Fitting a nanobody to a bacterial SCP2 domain

A surface that mixes oily side chains with charges and exposed backbone poses a chemical problem: a binder must cover the nonpolar parts without stranding polar groups away from water. The target here, an SCP2 domain-containing protein from Rossellomorea, offered such a surface, formed by helices, loops and a little strand. No experiments were used, so all structures and binding effects are computational predictions.

Target sequence: MINHLETLIEQCRSKYHLQLLFPSNPFILDFQCEDQRYTISLSNKECKIVEDPMAHDPQFVIQGNEDMIACLLEGEELLSRMVENNQLDIKGGYRQLLFIESVLWLTRPVVKETVEI

Starting nanobody: QVQLQESGGGLVQAGGSLRLSCAASGSSKIFLDMDWDRQAPGKQRELVATITIIGITRYADSVKGRFTISRDNAKNTVYLQMNSLKPEDTAVYYCNAADLDDDGDFEDYWGQGTQVTVSS

Folding the sequences together gives this model.
């Protein structure tokens, strides 16, 4: 879980065109997996994993088991399709779903093949 | 100030085609998503098609296979190609664009609408 989120944050930080889509005040995104909660802060100033999730109210929540969230973060499938297929649940609006889907797709790992070189 | 202007509506015979356009002015930013909605007399407004900044499209079941949404980010414009039109497609068609404000809340911008009338 945490390694996938660290990769997501690294991608958000390295792709300045992506940061242009983010608000000035942070967009707060939760991933809720069984008894664990991970919080992401996205702004055009800073993208990070939040160390104290209780200090923030999320604008969007993705709920599921660890395997399904990993599938999402690895770019195996679009968020909207995973929701339609009952693989994940969300709390938030349709616009937030489309925004987060776009962010996750643009930050997905592009190489999934085993490469020895 | 952001303004959306629809064009391309009109009167067409059943089985015909129309292409709607919606240009945004007053902003240079690329919108996160752009939609076409429609409202027939006496009915509630319904989503017809949406396209995201990553090019993912969604369609209402009633138009799937007949309508195609596309966008041109350089012109800040969204299009709706409507083929195989039916009288039930008669409605005012509205363009919508959405973006995040500084607080991370969504702002919607709507056009004034363009009338599409499909005669039998």
């Amino acid at each position: 879980m945490i390694n996938h989120l660290e990769t997501l944050i690294e991608q958000c930080r390295s792709k300045y065109h992506l940061q242009l889509l983010f608000p000035s005040n942070p967009f707060i995104l939760d991933f809720q997996c069984e008894d664990q909660r991970y919080t992401i802060s996205l702004s055009n100033k800073e993208c990070k994993i939040v160390e104290d999730p209780m200090a923030h109210d999320p604008q969007f929540v993705i709920q599921g088991n660890e395997d399904m969230i990993a599938c999402l973060l690895e770019g195996e499938e679009l968020l909207s399709r995973m929701v339609e297929n009952n693989q994940l649940d969300i709390k938030g609006g349709y616009r937030q779903l489309l925004f987060i889907e776009s962010v996750l797709w643009l930050t997905r790992p592009v190489v999934k093949e085993t490469v020895e070189i | 100030q952001v303004q959306l202007q629809e064009s391309g509506g009109g009167l067409v015979q059943a089985g015909g085609s129309l292409r709607l356009s919606c240009a945004a002015s007053g902003s240079s930013k690329i919108f996160l998503d752009m939609d076409w909605d429609r409202q027939a007399p006496g009915k509630q407004r319904e989503l017809v098609a949406t396209i995201t900044i990553i090019g993912i499209t969604r369609y209402a079941d009633s138009v799937k296979g007949r309508f195609t949404i596309s966008r041109d980010n350089a012109k800040n414009t969204v299009y709706l190609q409507m083929n195989s039109l039916k009288p039930e497609d008669t409605a005012v068609y509205y363009c919508n664009a959405a973006d995040l404000d500084d607080d991370g809340d969504f702002e919607d911008y709507w056009g004034q609408g363009t009338q599409v009338t499909v005669s039998s």

Residues are numbered sequentially along each chain, not by an antibody scheme. Each mutant was built on and compared with the template, the best design up to that point. Substitutions always refer to the binder.

The first mutant, D103E, changed a CDR3 aspartate that hydrogen-bonded to target N25 and, through a backbone bond, to Q59. In the computational screen, it was predicted to leave binding about the same. The longer glutamate only grazed both residues, suggesting that these bonds contributed little. The template was kept.

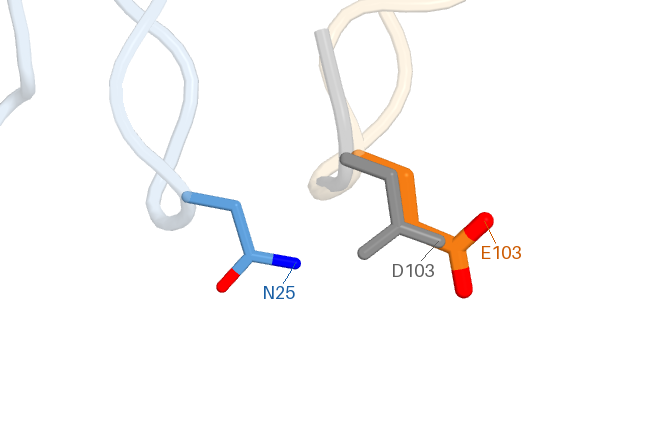
D103E beside target N25, with the old side chain in gray, the new one in orange and the target in blue. Throughout, dashed lines are the polar contacts of just the one model drawn; some don't hold up in repeat predictions, and the text doesn't count them.

D102H replaced the neighboring aspartate, which lay against target S24 and paired backbone to backbone with S24 and N25. Introduced into the binder, it gave a predicted affinity that was essentially conserved, and it was not adopted. Histidine kept the backbone bonds, which probably explains the tolerance.

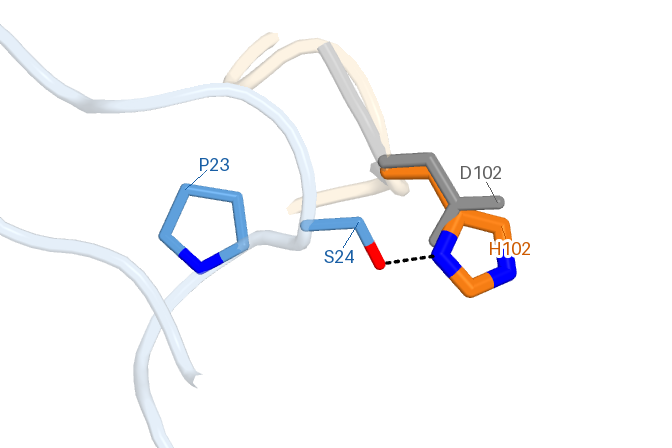
D102H with target P23 and S24.

Next examined was D33P, in CDR1, where aspartate formed a salt bridge with target R95 and touched L98. Modelled binding was little affected, and the template stayed. Proline rested against both residues, so either this packing compensated or the salt bridge was worth little.

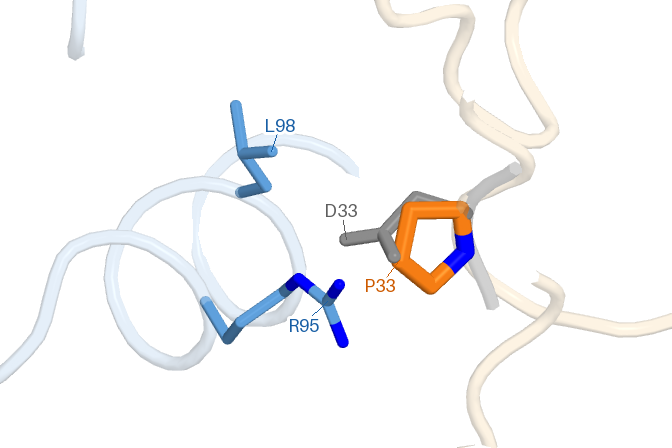
D33P with target R95 and L98.

K29R/I30L/G104V altered two CDR1 residues with no lasting target contact and a CDR3 glycine that skimmed target P23, F27 and Q59. The screen predicted stronger binding, and this mutant became the template. R29 hydrogen-bonded to the backbone of target F22, while L30 covered L20 and L21 and made a backbone bond with L20. V104 settled against target N25, F27 and Q59. Three nearly idle positions had found partners, apparently outweighing a lost salt bridge between binder D35 and target R95, though their separate shares were unknown.

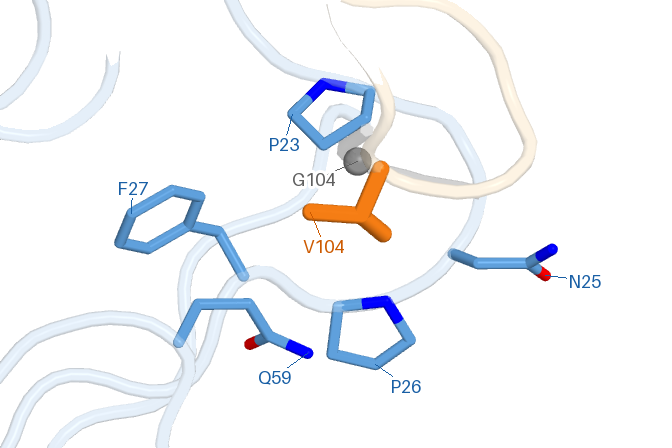
G104V with target P23, N25, P26, F27 and Q59.

T52P/D103N/V104P changed that valine, a CDR2 threonine resting on target L98, and D103, which now only brushed target N25. Together they gave a much lower predicted affinity and were discarded. P104 still packed against the target and N103 remained marginal, but P52 left L98 and binder I56 lost target L78. Proline restricts the backbone and lacks an amide hydrogen, so either proline may have distorted its loop.

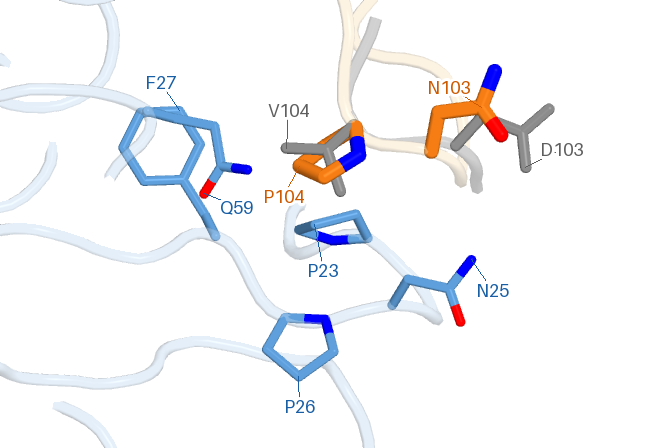
V104P and D103N with target P23, N25, P26, F27 and Q59.

D102G/D103I/F106L was examined next. D102 hydrogen-bonded to target S24 and N25, D103 was peripheral, and F106 lay on target R95, Q96 and F99. Computed binding was diminished, leaving the template in place. I103 reached target P23, F27 and F99, but G102 lost steady contact and L106 hardly reached Q96. The new nonpolar contacts seemingly did not repay these losses.

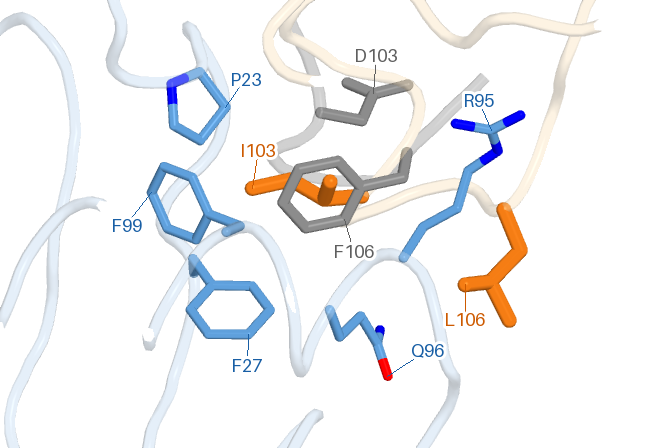
D103I and F106L with target P23, F27, R95, Q96 and F99, the old binder overlaid on the new pose.

I53V/D101N shortened a CDR2 isoleucine touching target L21 and neutralized a CDR3 aspartate at the fringe of target P23. In the screen, the pair was predicted to strengthen binding, and both were carried forward. V53 still touched L21 and N101 still grazed P23, so the contacts did not explain the gain.

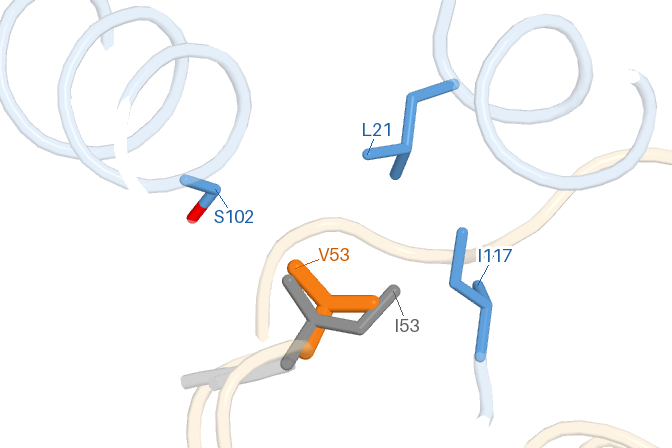
I53V with target L21, S102 and I117.

R29Y/V104S replaced the arginine, now bonded to the backbone of target L21 and F22, and the valine covering target P23, N25, F27 and Q59. The resulting predicted affinity was severely compromised, and the mutant was dropped. Y29 found no stable partner, and binder L30 lost its hold on target L20. S104 hydrogen-bonded to the backbone of target N25 and P26 but gave up the packing. Either change could have been responsible.

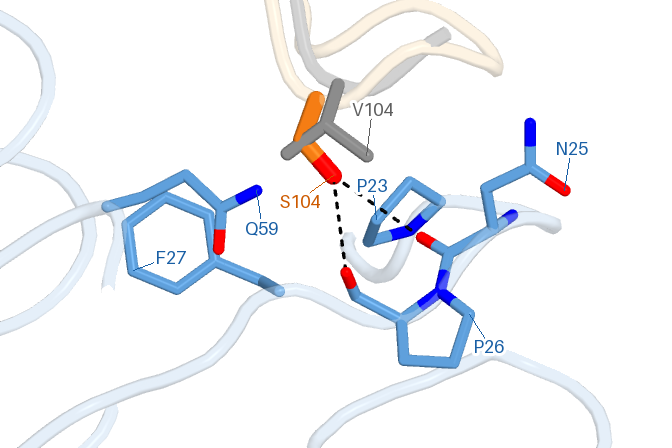
V104S with target P23, N25, P26, F27 and Q59.

The next mutant examined was I54E/D103N. In CDR2, I54 sat on target S102, W105 and L106, while D103 had little contact. Modelled binding was reduced, so the template was retained. N103 stayed marginal. E54 kept the packing and hydrogen-bonded to S102, but brought a negative charge near target E101. Repulsion, and the cost of stripping water from a carboxylate, were plausible causes.

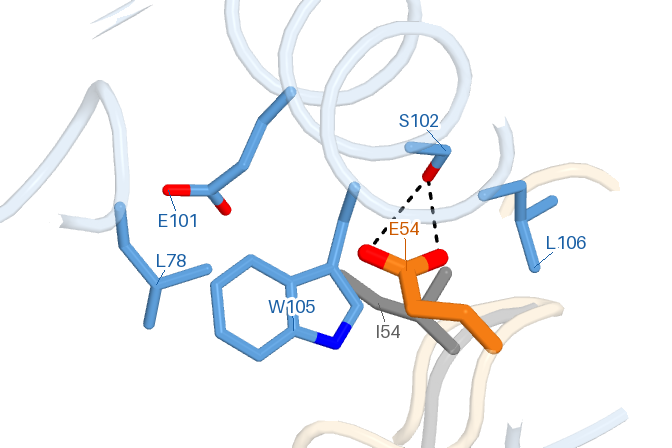
I54E with target L78, E101, S102, W105 and L106.

L30R/L100D/F106W changed three hydrophobic residues: L30 on target L20 and L21, L100 on target P23, F27 and F99, and F106 on target R95, Q96 and F99. The screen predicted far weaker binding, and none was kept. The binder shifted on the target. W106 retained its partners and added F27, but R30 made only glancing contact and D100 disengaged. Charges were probably poor replacements for leucines facing nonpolar surface.

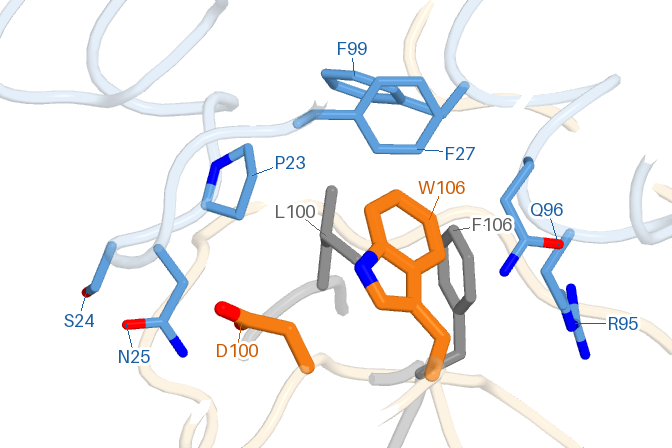
F106W and L100D with target P23, S24, N25, F27, R95, Q96 and F99.

L32F/V104T/D108W involved the CDR1 leucine on target R95, L98 and F99, the valine beside target F27, and a CDR3 aspartate salt-bridged to R95. Introduced together, they lowered predicted affinity sharply and were set aside. F32 kept the same partners, T104 lost target Q59, and W108 merely leaned on R95. Binder F106 also lost target F99. The missing salt bridge or crowding by the larger rings may have contributed.

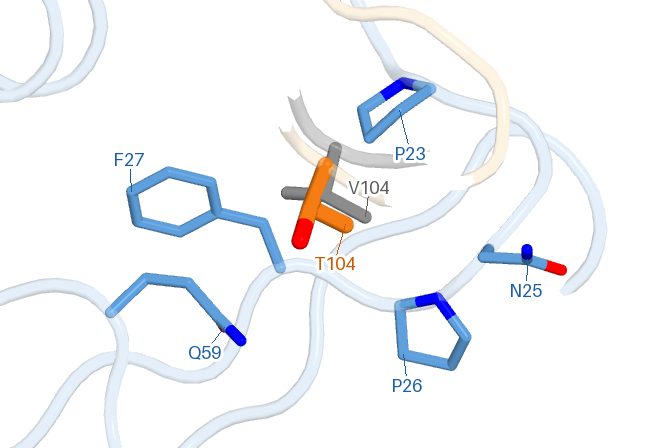
V104T with target P23, N25, P26, F27 and Q59.

R29L was then examined alone, replacing the arginine that bonded to the backbone of target L21 and F22. Computed binding was greatly diminished, and the template kept R29. Leucine made no persistent contact, and binder L30 again lost both its backbone bond and its packing with target L20. Arginine can donate hydrogen bonds to several carbonyls at once, and here it appeared to hold its neighbor in place too.

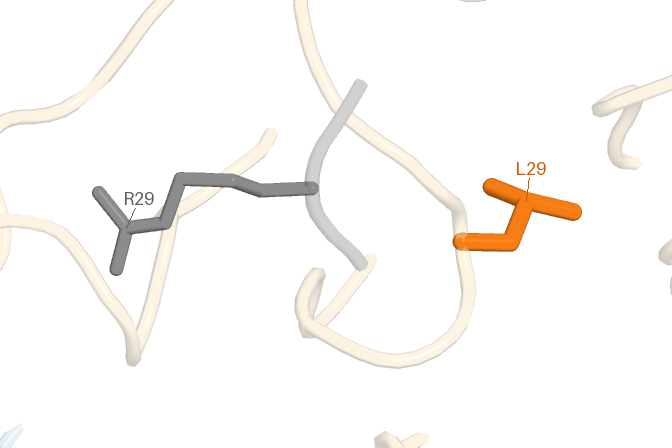
R29L, with the old binder overlaid on the new pose and no target residue near enough to draw.

V53F/D102E enlarged the valine on target L21 and the aspartate bonded to target S24 and N25. In the screen, this was predicted to weaken binding greatly, and it was not retained. F53 additionally reached target L106, while E102 kept only the backbone bond to N25. Because histidine had been tolerated at 102, albeit in an earlier template, the bulk at 53 was at least as suspect as the lost bonds.

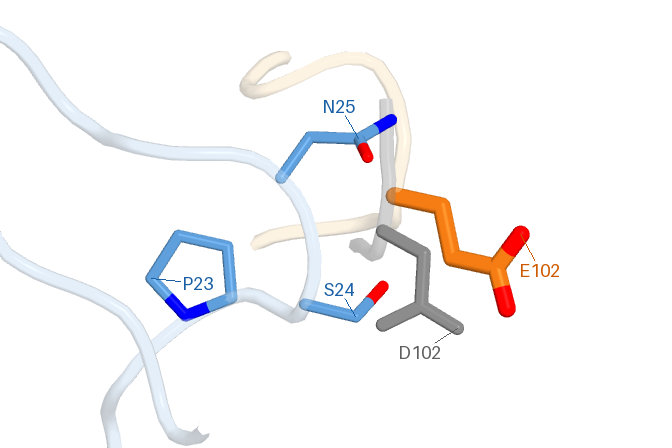
D102E with target P23, S24 and N25.

L30F/I54F/D102S touched all three CDRs, replacing the residues that met target L20 and L21, target W105 and L106, and target S24 and N25, respectively. It gave a far poorer predicted affinity and was abandoned. The complex could not be modelled with confidence, so no particular contact could be blamed.

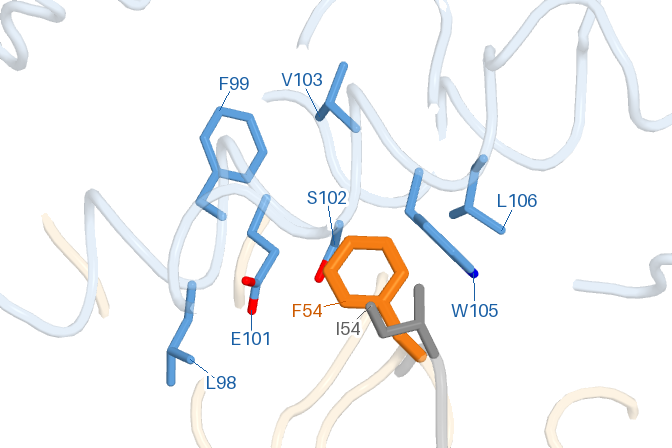
I54F overlaid on the template's pose, with target L98, F99, E101, S102, V103, W105 and L106.

Next examined was D99R, a charge reversal at a CDR3 position with no consistent target contact. Predicted binding was enhanced, and the mutant became the template. R99 made no consistent contact either, and binder V104 lost target P23. The contacts thus offered no explanation, although an effect on loop shape or overall charge was possible.

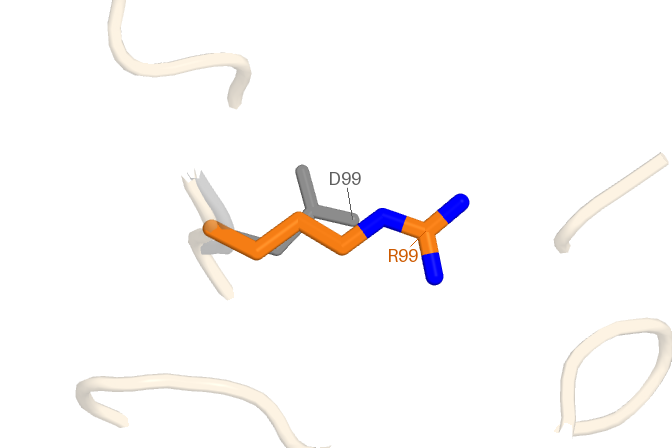
D99R, with no target residue near enough to draw.

R29F replaced an arginine that by now bonded to the backbone of target L20, L21 and F22. The screen predicted weaker binding, and the template was unchanged. F29 did not engage the target, and binder L30 once more let go of target L20, although binder F31 moved onto it. Like leucine and tyrosine, phenylalanine apparently could not reproduce arginine's hydrogen bonds.

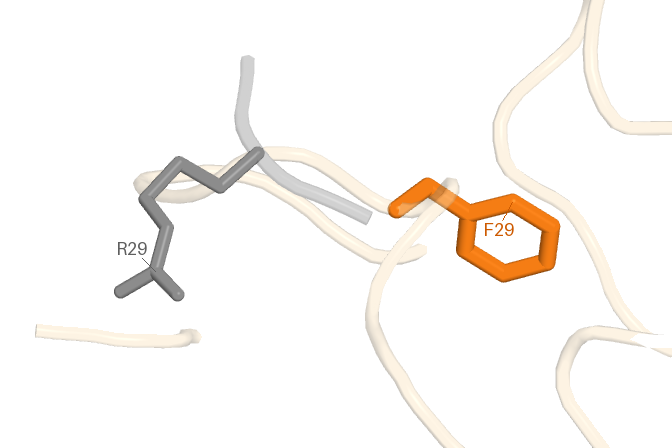
R29F, with the old binder overlaid on the new pose and no target residue near enough to draw.

V53N/I54S put polar side chains at the CDR2 positions covering target L21 and target S102, W105 and L106. The predicted affinity was compromised, and the pair was not taken up. Both new residues hydrogen-bonded to S102, but S54 no longer reached W105, which binder I56 now touched. Hydrogen bonds to a serine seemed a poor exchange for nonpolar cover.

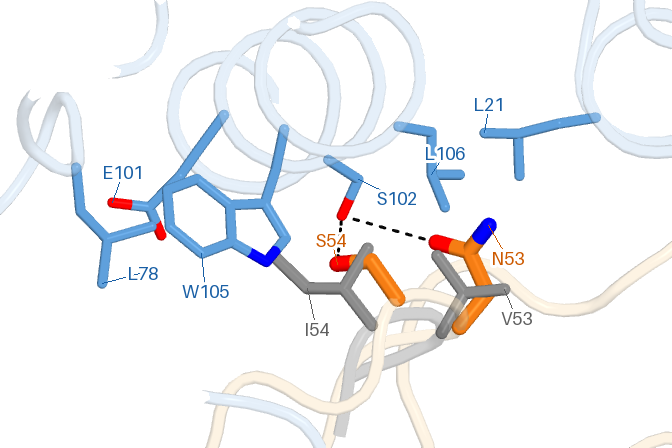
I54S and V53N with target L21, L78, E101, S102, W105 and L106.

T52V/V53Y/I54D was examined at the same two positions and at the threonine on target L98. Modelled binding was diminished, and the template stood. V52 kept L98, and Y53 added target L106 and a hydrogen bond to the backbone of target H17. D54 retained its packing but, like E54, placed a negative charge near target E101, a likely though unisolated penalty.

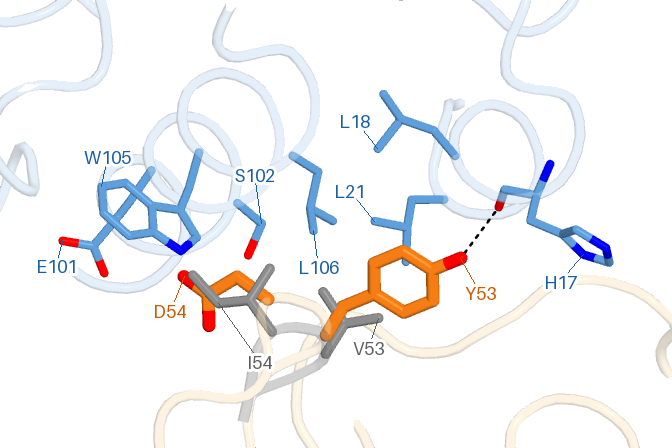
I54D and V53Y with target H17, L18, L21, E101, S102, W105 and L106.

The best design overall was K29R/I30L/I53V/D99R/D101N/G104V. It was predicted to bind far better than the starting nanobody, with a confidently modelled interface.

Final nanobody: QVQLQESGGGLVQAGGSLRLSCAASGSSRLFLDMDWDRQAPGKQRELVATITVIGITRYADSVKGRFTISRDNAKNTVYLQMNSLKPEDTAVYYCNAARLNDDVDFEDYWGQGTQVTVSS

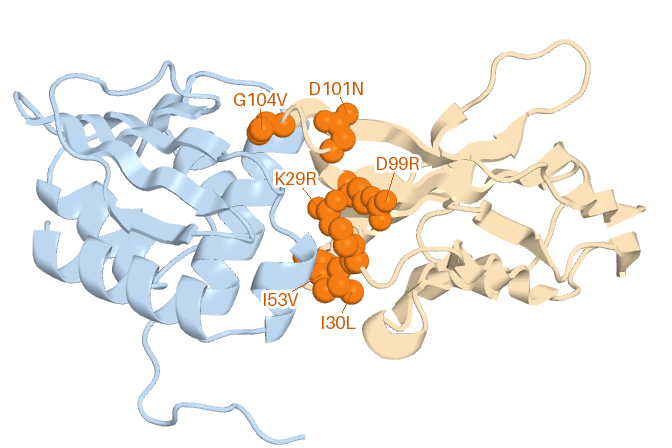
The final complex, with the target in pale blue, the binder in pale orange and side chains that differ from the start as orange spheres.

The predictions favored an arginine at binder position 29, bonded to the target backbone from L20 to F22, and single substitutions supported this requirement directly. Evidence for the other contacts came mostly from combined changes. It favored moderately sized aliphatic side chains in the binder: L30 on target L20 and L21, L32 on L98 and F99, V53 on L21, I54 on W105 and L106, L100 on P23, F27 and F99, and V104 around F27. Binder F106 and D108 met target R95 with an aromatic ring and a negative charge, while binder D102 held target S24 and N25, partly through backbone. Binder R99 and N101 were also preferred, for reasons the contacts did not reveal.

The predictions disfavored losing R29, placing an acid near target E101, and swapping nonpolar cover for polar or charged groups. Mutants that put aromatic rings at binder positions 30, 32, 53 or 54 also fared worse, though always in company with other substitutions.